Side-chain substitutions in a minibinder against MraZ

The target is the bacterial transcriptional regulator MraZ.

Target sequence: MLLGTLNRTIDDNGRLIVPSRFREDLGDEIVISVGLNENCLFLFSITEWKKFDEKVRTLPVSKKDAQAFVRWFLSSASHVQLDQQGRLLIPQALREWAGMERDVVIVGVSSRLEIWDKAKWEAFYKEAEYKFKEISEDLTSTGF

Starting binder sequence: SLRLLLLMRQFDKVENYFQDEFNKIMDRARADKGNKEKYRQQFERLKAQAIRDLARVLKAMGKIDPKAGKLYLKSAIEFLKEKSDSFADVLAQ

Backbone model:
């Protein structure tokens, strides 16, 4: 199970060290692609990739937007391997799409990792935290 | 357990603090190449602080779940080695 939120850096060659506590769950063969709905990257073990790919391919073919996202997601996917130091090369096209240069955040979301530009993650997290507080306050004020 | 999850969060918060502080020292060293020994001393003091703070969390974690403690110890060692290697690269430039 992939959990945690970790500040990291991408080196000059576009490589990112994957923390050792995640490597056992990820294995040596990894799939990286664009994220859904956000400009982040999804990073899967081969086992979890197969599960996610199957789910994505069952999206309704009648929805034009869903087909476009599936095509974009699958065509952007790339196999990458960890080196002996636990680094992976993030393809340049994916780094450019996600707007990441140096400072990134690795986010464990149970079945996958997400890689975010640090500034974008912090903005997303701040907005989500504010929205959660708003919902909690509304529920409290209604007597729940 | 809830206590283990809280310690895992604490570990990440401590590590993230030091990640950010190491980056600040490295940025200063890149911008001020005439003071390499000053930044080396700052780096080593920060590294000593990181070792102490991470070890405290790892000790508590290892008491609750020795497997988790061992895994997080390995991660901490690799983190500190990566920071040391990155800093050495900065000084060589």
């Amino acid at each position: 199970m992939l959990l945690g939120t970790l500040n990291r850096t991408i080196d000059d060659n576009g490589r990112l060290i994957v923390p050792s506590r995640f490597r056992e769950d990820l294995g040596d063969e990894i799939v990286i692609s664009v994220g859904l709905n956000e400009n982040c990257l999804f990073l899967f073990s081969i086992t979890e990739w197969k599960k996610f790919d199957e789910k994505v391919r069952t999206l309704p073919v009648s929805k034009k937007d869903a087909q476009a996202f599936v095509r974009w997601f699958l065509s952007s996917a790339s196999h990458v391997q960890l080196d002996q130091q636990g680094r992976l090369l993030i393809p340049q096209a994916l780094r450019e799409w996600a707007g990441m240069e140096r400072d990134v955040v690795i986010v464990g979301v149970s079945s996958r990792l997400e890689i975010w530009d640090k500034a974008k993650w912090e903005a997303f997290y701040k907005e989500a935290e504010y929205k959660f507080k708003e919902i909690s306050e509304d529920l409290t004020s209604t007597g729940f | 357990s809830l206590r283990l999850l809280l310690l895992m969060r604490q570990f990440d918060k401590v590590e993230n603090y030091f990640q950010d502080e190491f980056n600040k020292i490295m940025d200063r060293a890149r911008a001020d190449k005439g003071n390499k020994e000053k930044y080396r001393q700052q780096f080593e003091r920060l590294k000593a602080q990181a070792i102490r703070d991470l070890a405290r969390v790892l000790k508590a974690m290892g008491k609750i779940d020795p497997k988790a403690g061992k895994l997080y110890l390995k991660s901490a060692i690799e983190f500190l080695k990566e920071k040391s290697d990155s800093f050495a690269d900065v000084l060589a430039q």

All structures here are computer models, and every effect on binding is predicted from them rather than measured.

1. The substitution F11->E replaces a phenylalanine in the binder's helix 1 that only grazes target R21. It is predicted to boost affinity for the target, and it is kept. E11 forms a salt bridge with that arginine, probably a better use of the position than a loosely placed ring. Elsewhere, binder D12 gains a hydrogen bond to the backbone of target T5, and binder S75 and F79 settle against target R21 and R8, respectively.

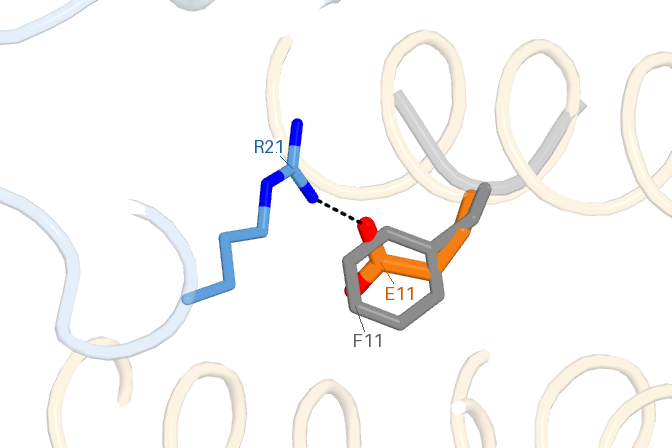
F11->E beside target R21, with the old side chain in gray, the new one in orange and the target residue in blue. Dashes in these pictures mark polar contacts in a single prediction; the description keeps to bonds found in a majority of the models.

2. D12->P removes a helix 1 aspartate that hydrogen-bonds to the backbone of target T5, rests against target L6 and pairs with target R21. The resulting complex is predicted to be far looser than with the best design so far, so D12 stays. The variant cannot be placed reliably on the target. Proline offers no polar side chain and lacks the amide hydrogen a helix needs, so it may both remove contacts and distort the backbone.

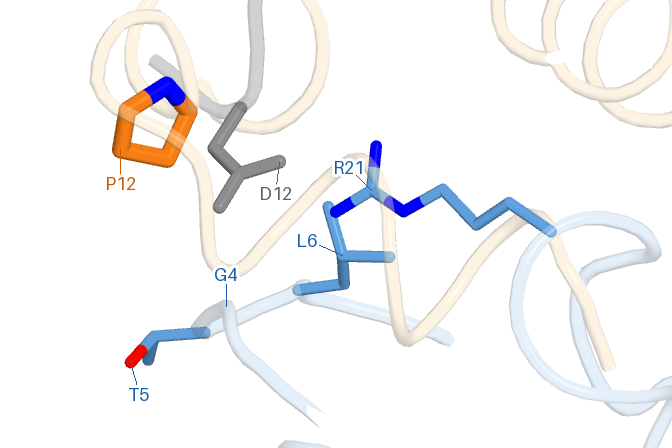
D12->P laid onto the earlier design's pose, with target G4, T5, L6 and R21.

3. N23->K alters a helix 1 residue in faint contact with target T9, R102 and D103. The prediction flags it as probably looser than the best design so far, and it is dropped. The lysine lies against target D103 and forms a salt bridge with it, but also brings positive charge close to target R102. That repulsion may outweigh the new pairing.

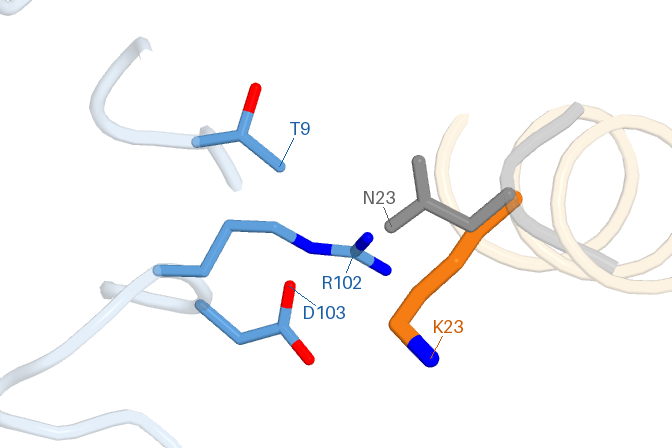
N23->K with target T9, R102 and D103.

4. Q19->I exchanges a helix 1 glutamine that lies against target N7. The substitution is predicted to compromise affinity and is not kept. Isoleucine touches both N7 and R8 of the target, while binder F79 loses its contact with that arginine. A branched hydrocarbon may suit these polar neighbors less well than a flexible amide does.

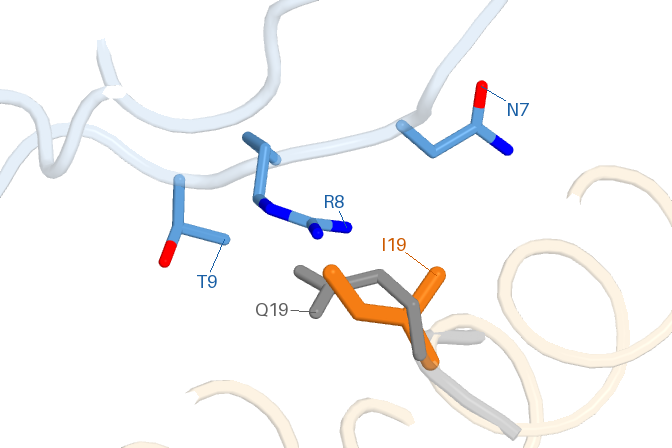
Q19->I with target N7, R8 and T9.

5. D12->Q puts a longer, neutral side chain where aspartate engages target T5, L6 and R21. The modelled complex is likely about as tight as with the best design so far, which keeps D12. Glutamine preserves the bond to the target T5 backbone and touches target G4, but gives up the other contacts. Binder E15 now pairs with target R21, and binder S75 gains a hydrogen bond to the target S20 backbone, which may offset the loss.

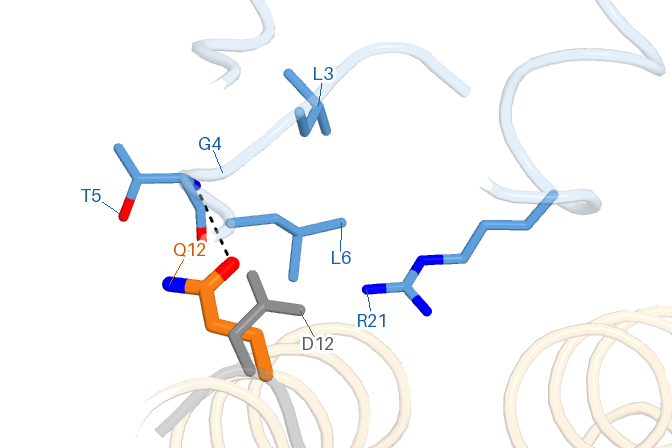
D12->Q with target L3, G4, T5, L6 and R21.

6. D20->N neutralizes a helix 1 aspartate that hydrogen-bonds to target N7 and forms a salt bridge with target K118. This variant is flagged as probably looser in the prediction, and it is set aside. Asparagine loses target N7 and holds target K118 through a hydrogen bond alone. Since the side chain hardly changes in size, the missing charge is the likely cause.

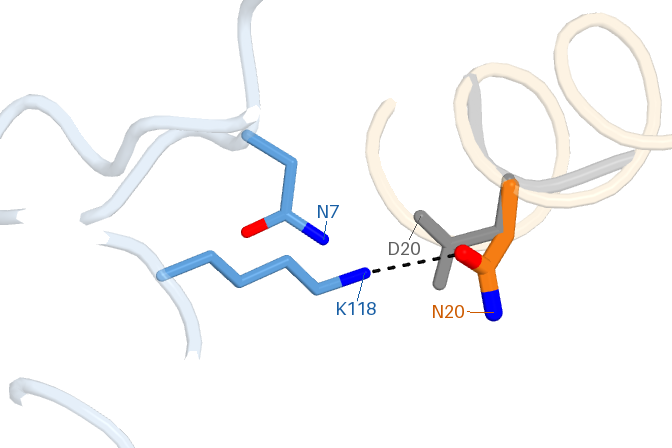
D20->N with target N7 and K118.

7. G62->A adds a methyl group in the binder's helix 2, at a position with no lasting target contact. The substitution is predicted to raise affinity and is carried forward. Alanine does not engage the target either, so contacts do not explain the gain. It favors helices more than glycine does and may steady the binder's fold.

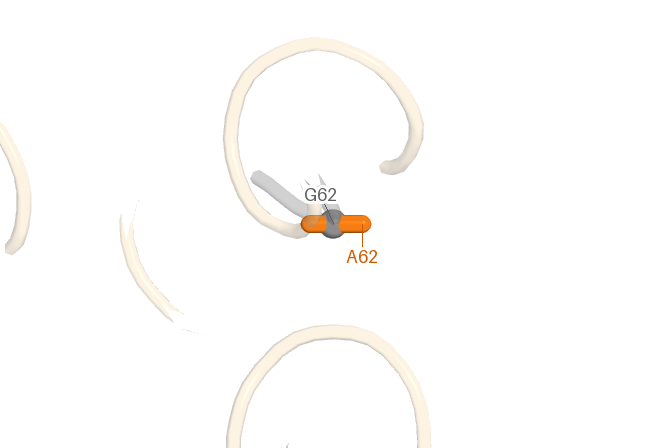
G62->A, with no target residue near enough to be drawn.

8. E15->Q takes the charge from a helix 1 glutamate that rests on target L6 and pairs with target R8. The complex is expected to be far looser than with the best design so far, and E15 stays. Glutamine still touches target L6, but the salt bridge becomes a hydrogen bond. Binder S75 and F79 also lose their packing against target R21 and R8, suggesting that the charge pair helps seat the binder as a whole.

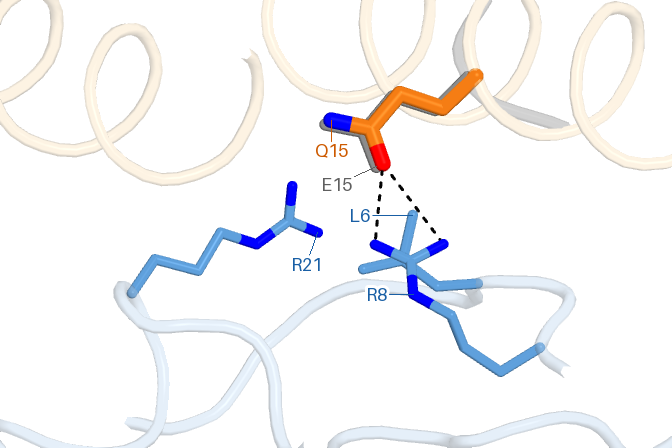
E15->Q with target L6, R8 and R21.

9. This trial combines D12->Q, K74->Q and E78->T. Binder D12 engages target T5, L6 and R21; in helix 3, K74 grazes target S20, while E78 hydrogen-bonds to it and pairs with target R23. The prediction flags the combination as probably far looser, and none of it is kept. Q12 retains target T5 and L6 and adds G4, Q74 still grazes target S20, and T78 merely rests against that serine. Binder E15 and E82 take over the salt bridges to target R21 and R23, but other contacts lapse, including a hydrogen bond from binder Q19 to target T9. Because D12->Q alone makes little difference, E78->T is a plausible cause, though it is not isolated.

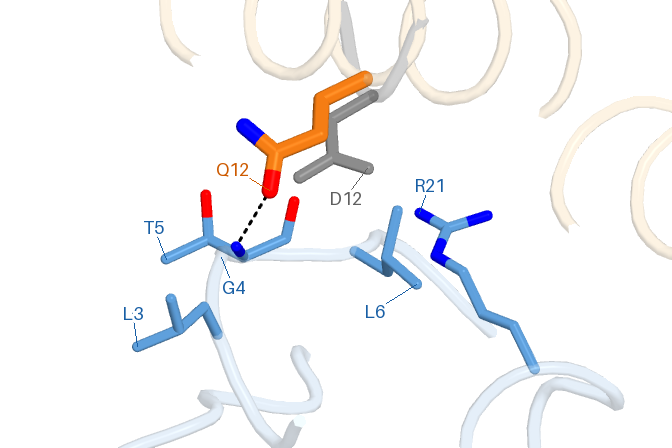
D12->Q from the combined trial, with target L3, G4, T5, L6 and R21.

10. N23->V replaces an asparagine that now just brushes target T9 and D103. The substitution is predicted to boost affinity and joins the best design so far. Valine only skims target T9 and R102, and binder Q19 loses its hydrogen bond to target T9, so the contacts offer no clear explanation. A compact, uncharged side chain may simply sit more easily here than lysine.

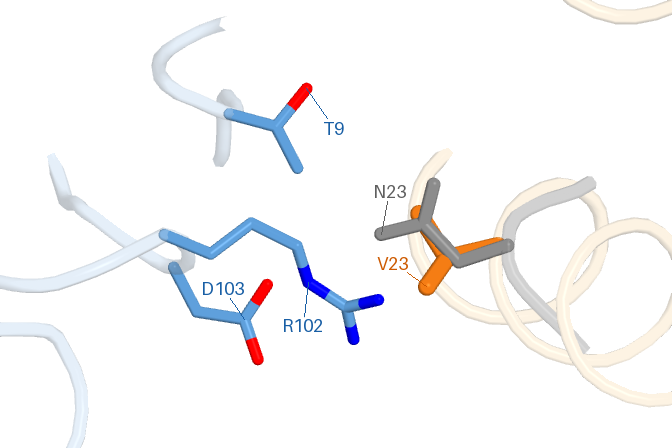
N23->V with target T9, R102 and D103.

11. M8->Q, L71->K and F79->H are made together. Binder M8 in helix 1 has no lasting target contact, while L71 and F79 in helix 3 lie against target R21 and R8, respectively. The modelled complex is likely tighter than with the best design so far, and all three are kept. Each new residue behaves much like the old one, but binder R9 now rests on target L3, close to the like charge of target R21. That packing may contribute, although no single substitution can be credited.

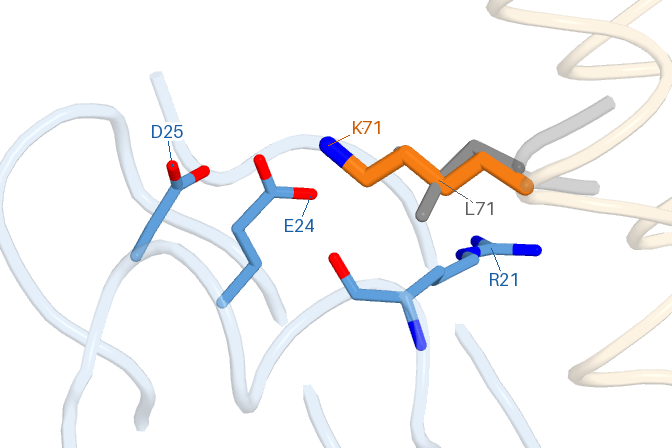
L71->K with target R21, E24 and D25.

12. Y72->W enlarges a helix 3 ring that lies against target R21. Its predicted binding is probably indistinguishable from that of the best design so far, so Y72 remains. Tryptophan meets the same arginine and finds no new partner, which suggests that tyrosine already supplies enough surface.

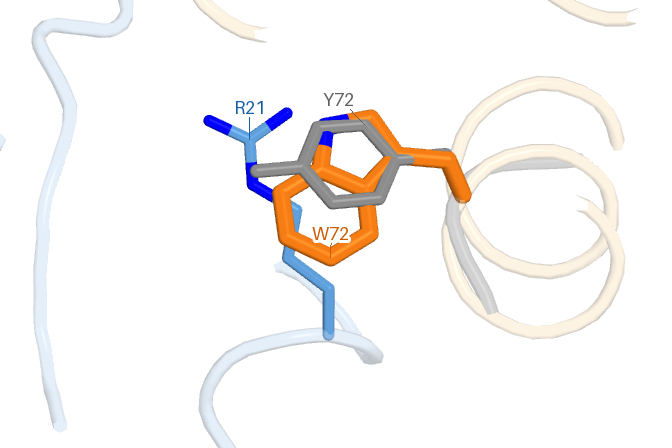
Y72->W with target R21.

13. D20->Q substitutes a longer amide for the aspartate that bonds to target N7 and K118. It is predicted to compromise affinity and is discarded. Glutamine makes no persistent contact with the target. Taken with D20->N, this points to a need for negative charge opposite the target's lysine.

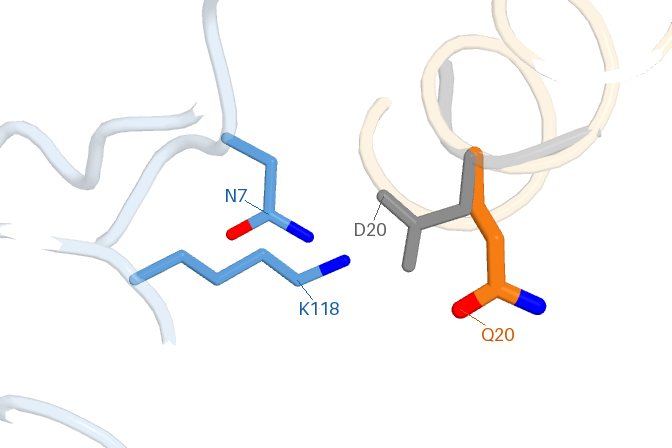
D20->Q with target N7 and K118.

14. L73->R introduces a charge at a helix 3 position that has no lasting contact with the target. The computed affinity of the complex is likely no different from that of the best design so far, which retains L73. The arginine finds no target partner either, which probably explains the indifference.

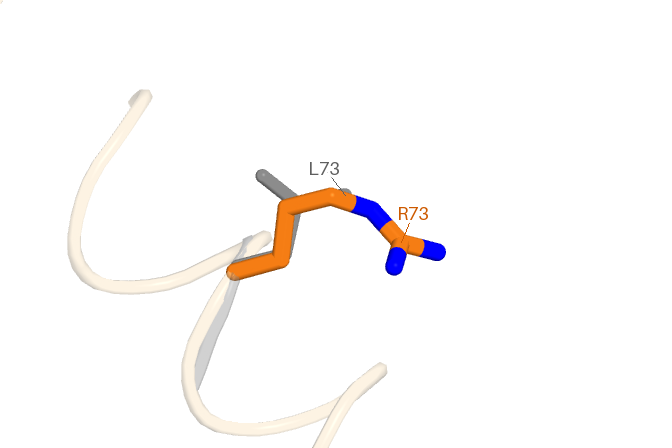
L73->R, with no target residue near enough to be drawn.

15. E15->D shortens the acid that touches target L6 and pairs with target R8. The prediction marks it as probably on a par with the best design so far, and E15 is retained. Aspartate preserves both contacts. Binder K71 gains a salt bridge to target E24, while binder E11 loses its own to target R21. Set beside E15->Q, the result suggests that charge matters more than length here.

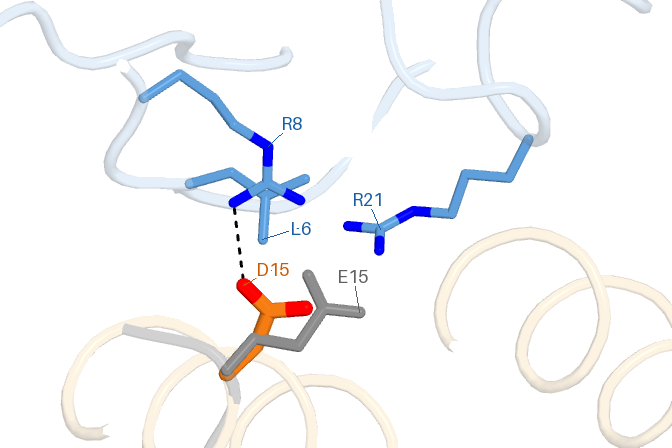
E15->D with target L6, R8 and R21.

16. H79->L replaces the helix 3 histidine that rests against target R8. The substitution is predicted to leave affinity about unchanged and is not adopted. Leucine lies against the same arginine, as binder Q19 now does too. The position seems to provide a packing surface that need not be a ring.

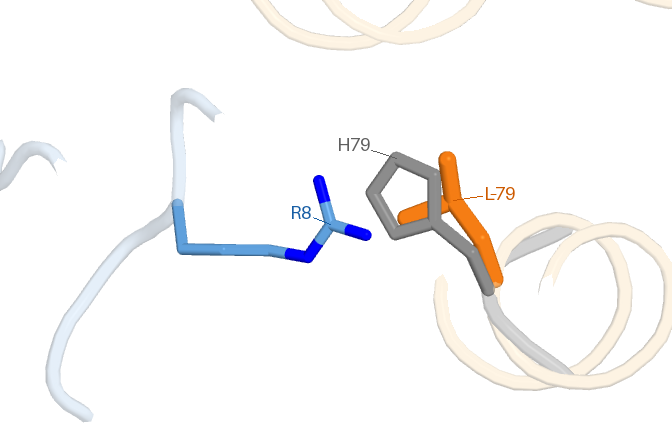
H79->L with target R8.

17. E78->M puts a nonpolar side chain in place of the glutamate paired with target R23. The complex is predicted to be far looser than with the best design so far, so E78 stays. Methionine only brushes target S20, and binder R9 moves away from target L3 and R21. Binder E82 picks up target R23, as in trial 9, but this replacement salt bridge apparently cannot make up the loss.

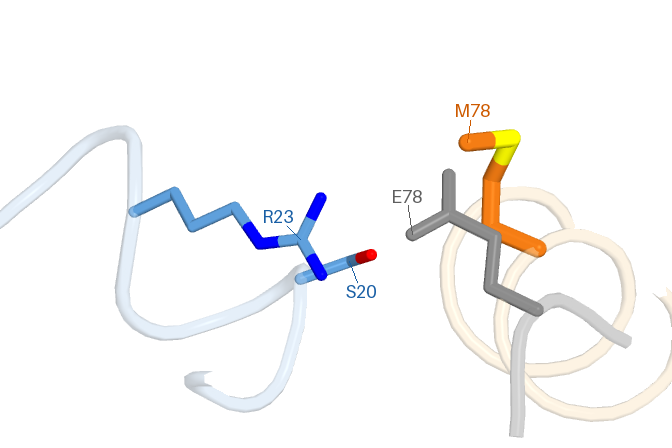
E78->M with target S20 and R23.

18. R9->Y changes the helix 1 arginine that lies on target L3 near the positive charge of target R21. The prediction flags it as probably far looser, and it is dropped. Tyrosine holds no steady contact, binder E15 slips off target L6, and binder S75 loses its backbone hydrogen bond to target S20. The arginine's flexible reach seems to be worth more than relief from the nearby like charge.

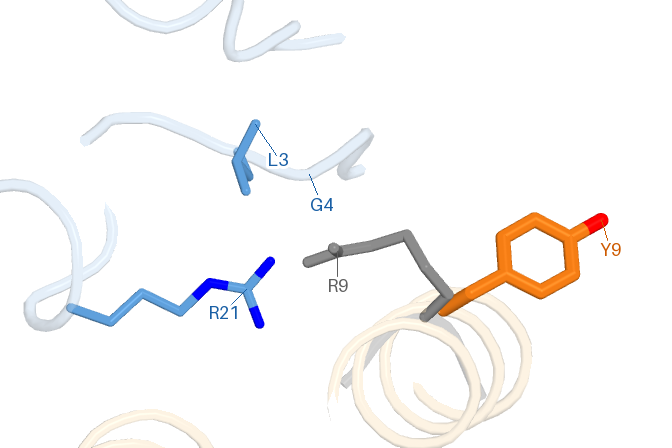
R9->Y with target L3, G4 and R21.

19. D12->E, Q19->Y and E78->D are combined. Beforehand, binder D12 engages target T5, L6 and R21, binder Q19 touches target N7, and binder E78 pairs with target R23. The substitutions are predicted to compromise affinity severely, and none is kept. E12 retains target L6 and R21 and adds G4, but loses the T5 backbone bond. Y19 spreads over target N7, R8 and T9, hydrogen-bonding to the last. D78 and binder K74 bond to target S20, but the salt bridge to target R23 is gone, as are the contacts of binder R9 and the backbone bond of binder S75. These losses probably outweigh the additions, though the effect cannot be assigned to one substitution.

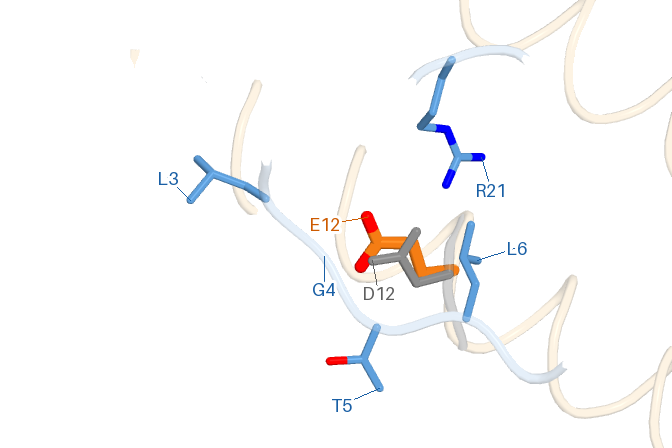
D12->E with target L3, G4, T5, L6 and R21.

The best design overall comes from trial 11 and carries M8->Q, F11->E, N23->V, G62->A, L71->K and F79->H. It is predicted to bind far better than the starting design, and its interface is modelled with confidence.

Final binder sequence: SLRLLLLQRQEDKVENYFQDEFVKIMDRARADKGNKEKYRQQFERLKAQAIRDLARVLKAMAKIDPKAGKKYLKSAIEHLKEKSDSFADVLAQ

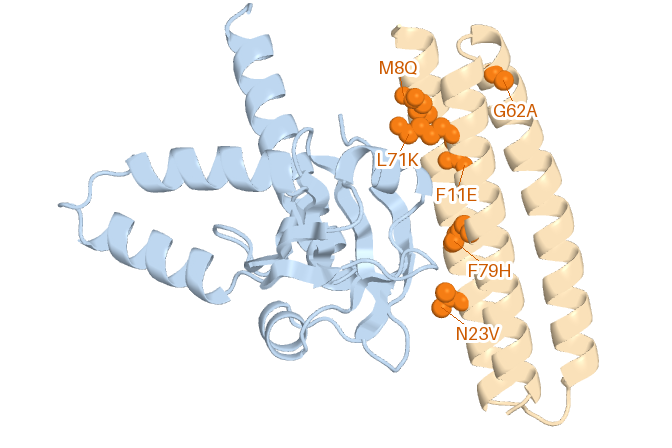
The final complex, with the target in pale blue, the binder in pale orange and the side chains that differ from the start as orange spheres.

The predictions favor a binder whose helices 1 and 3 present acids to the target's basic side chains. The clearest cases are glutamate or aspartate at binder position 15 for target R8, aspartate at 20 for target K118, and glutamate at 78 for target R23. Glutamate is also preferred to phenylalanine at binder position 11, near target R21. Binder D12 and N16 hydrogen-bond to the backbone of a target strand; glutamine can stand in at 12, while 16 is untested. Arginine at binder position 9 is worth keeping against target L3, despite the like charge nearby.

Packing against the target's arginines allows more freedom, with tyrosine or tryptophan serving at binder position 72 and histidine or leucine at 79. Valine at 23 and alanine at 62 are favored despite little or no target contact. In the binder, the predictions argue against proline at 12, tyrosine at 9, isoleucine at 19, lysine at 23 and, most consistently, removal of the negative charge at 15, 20 or 78.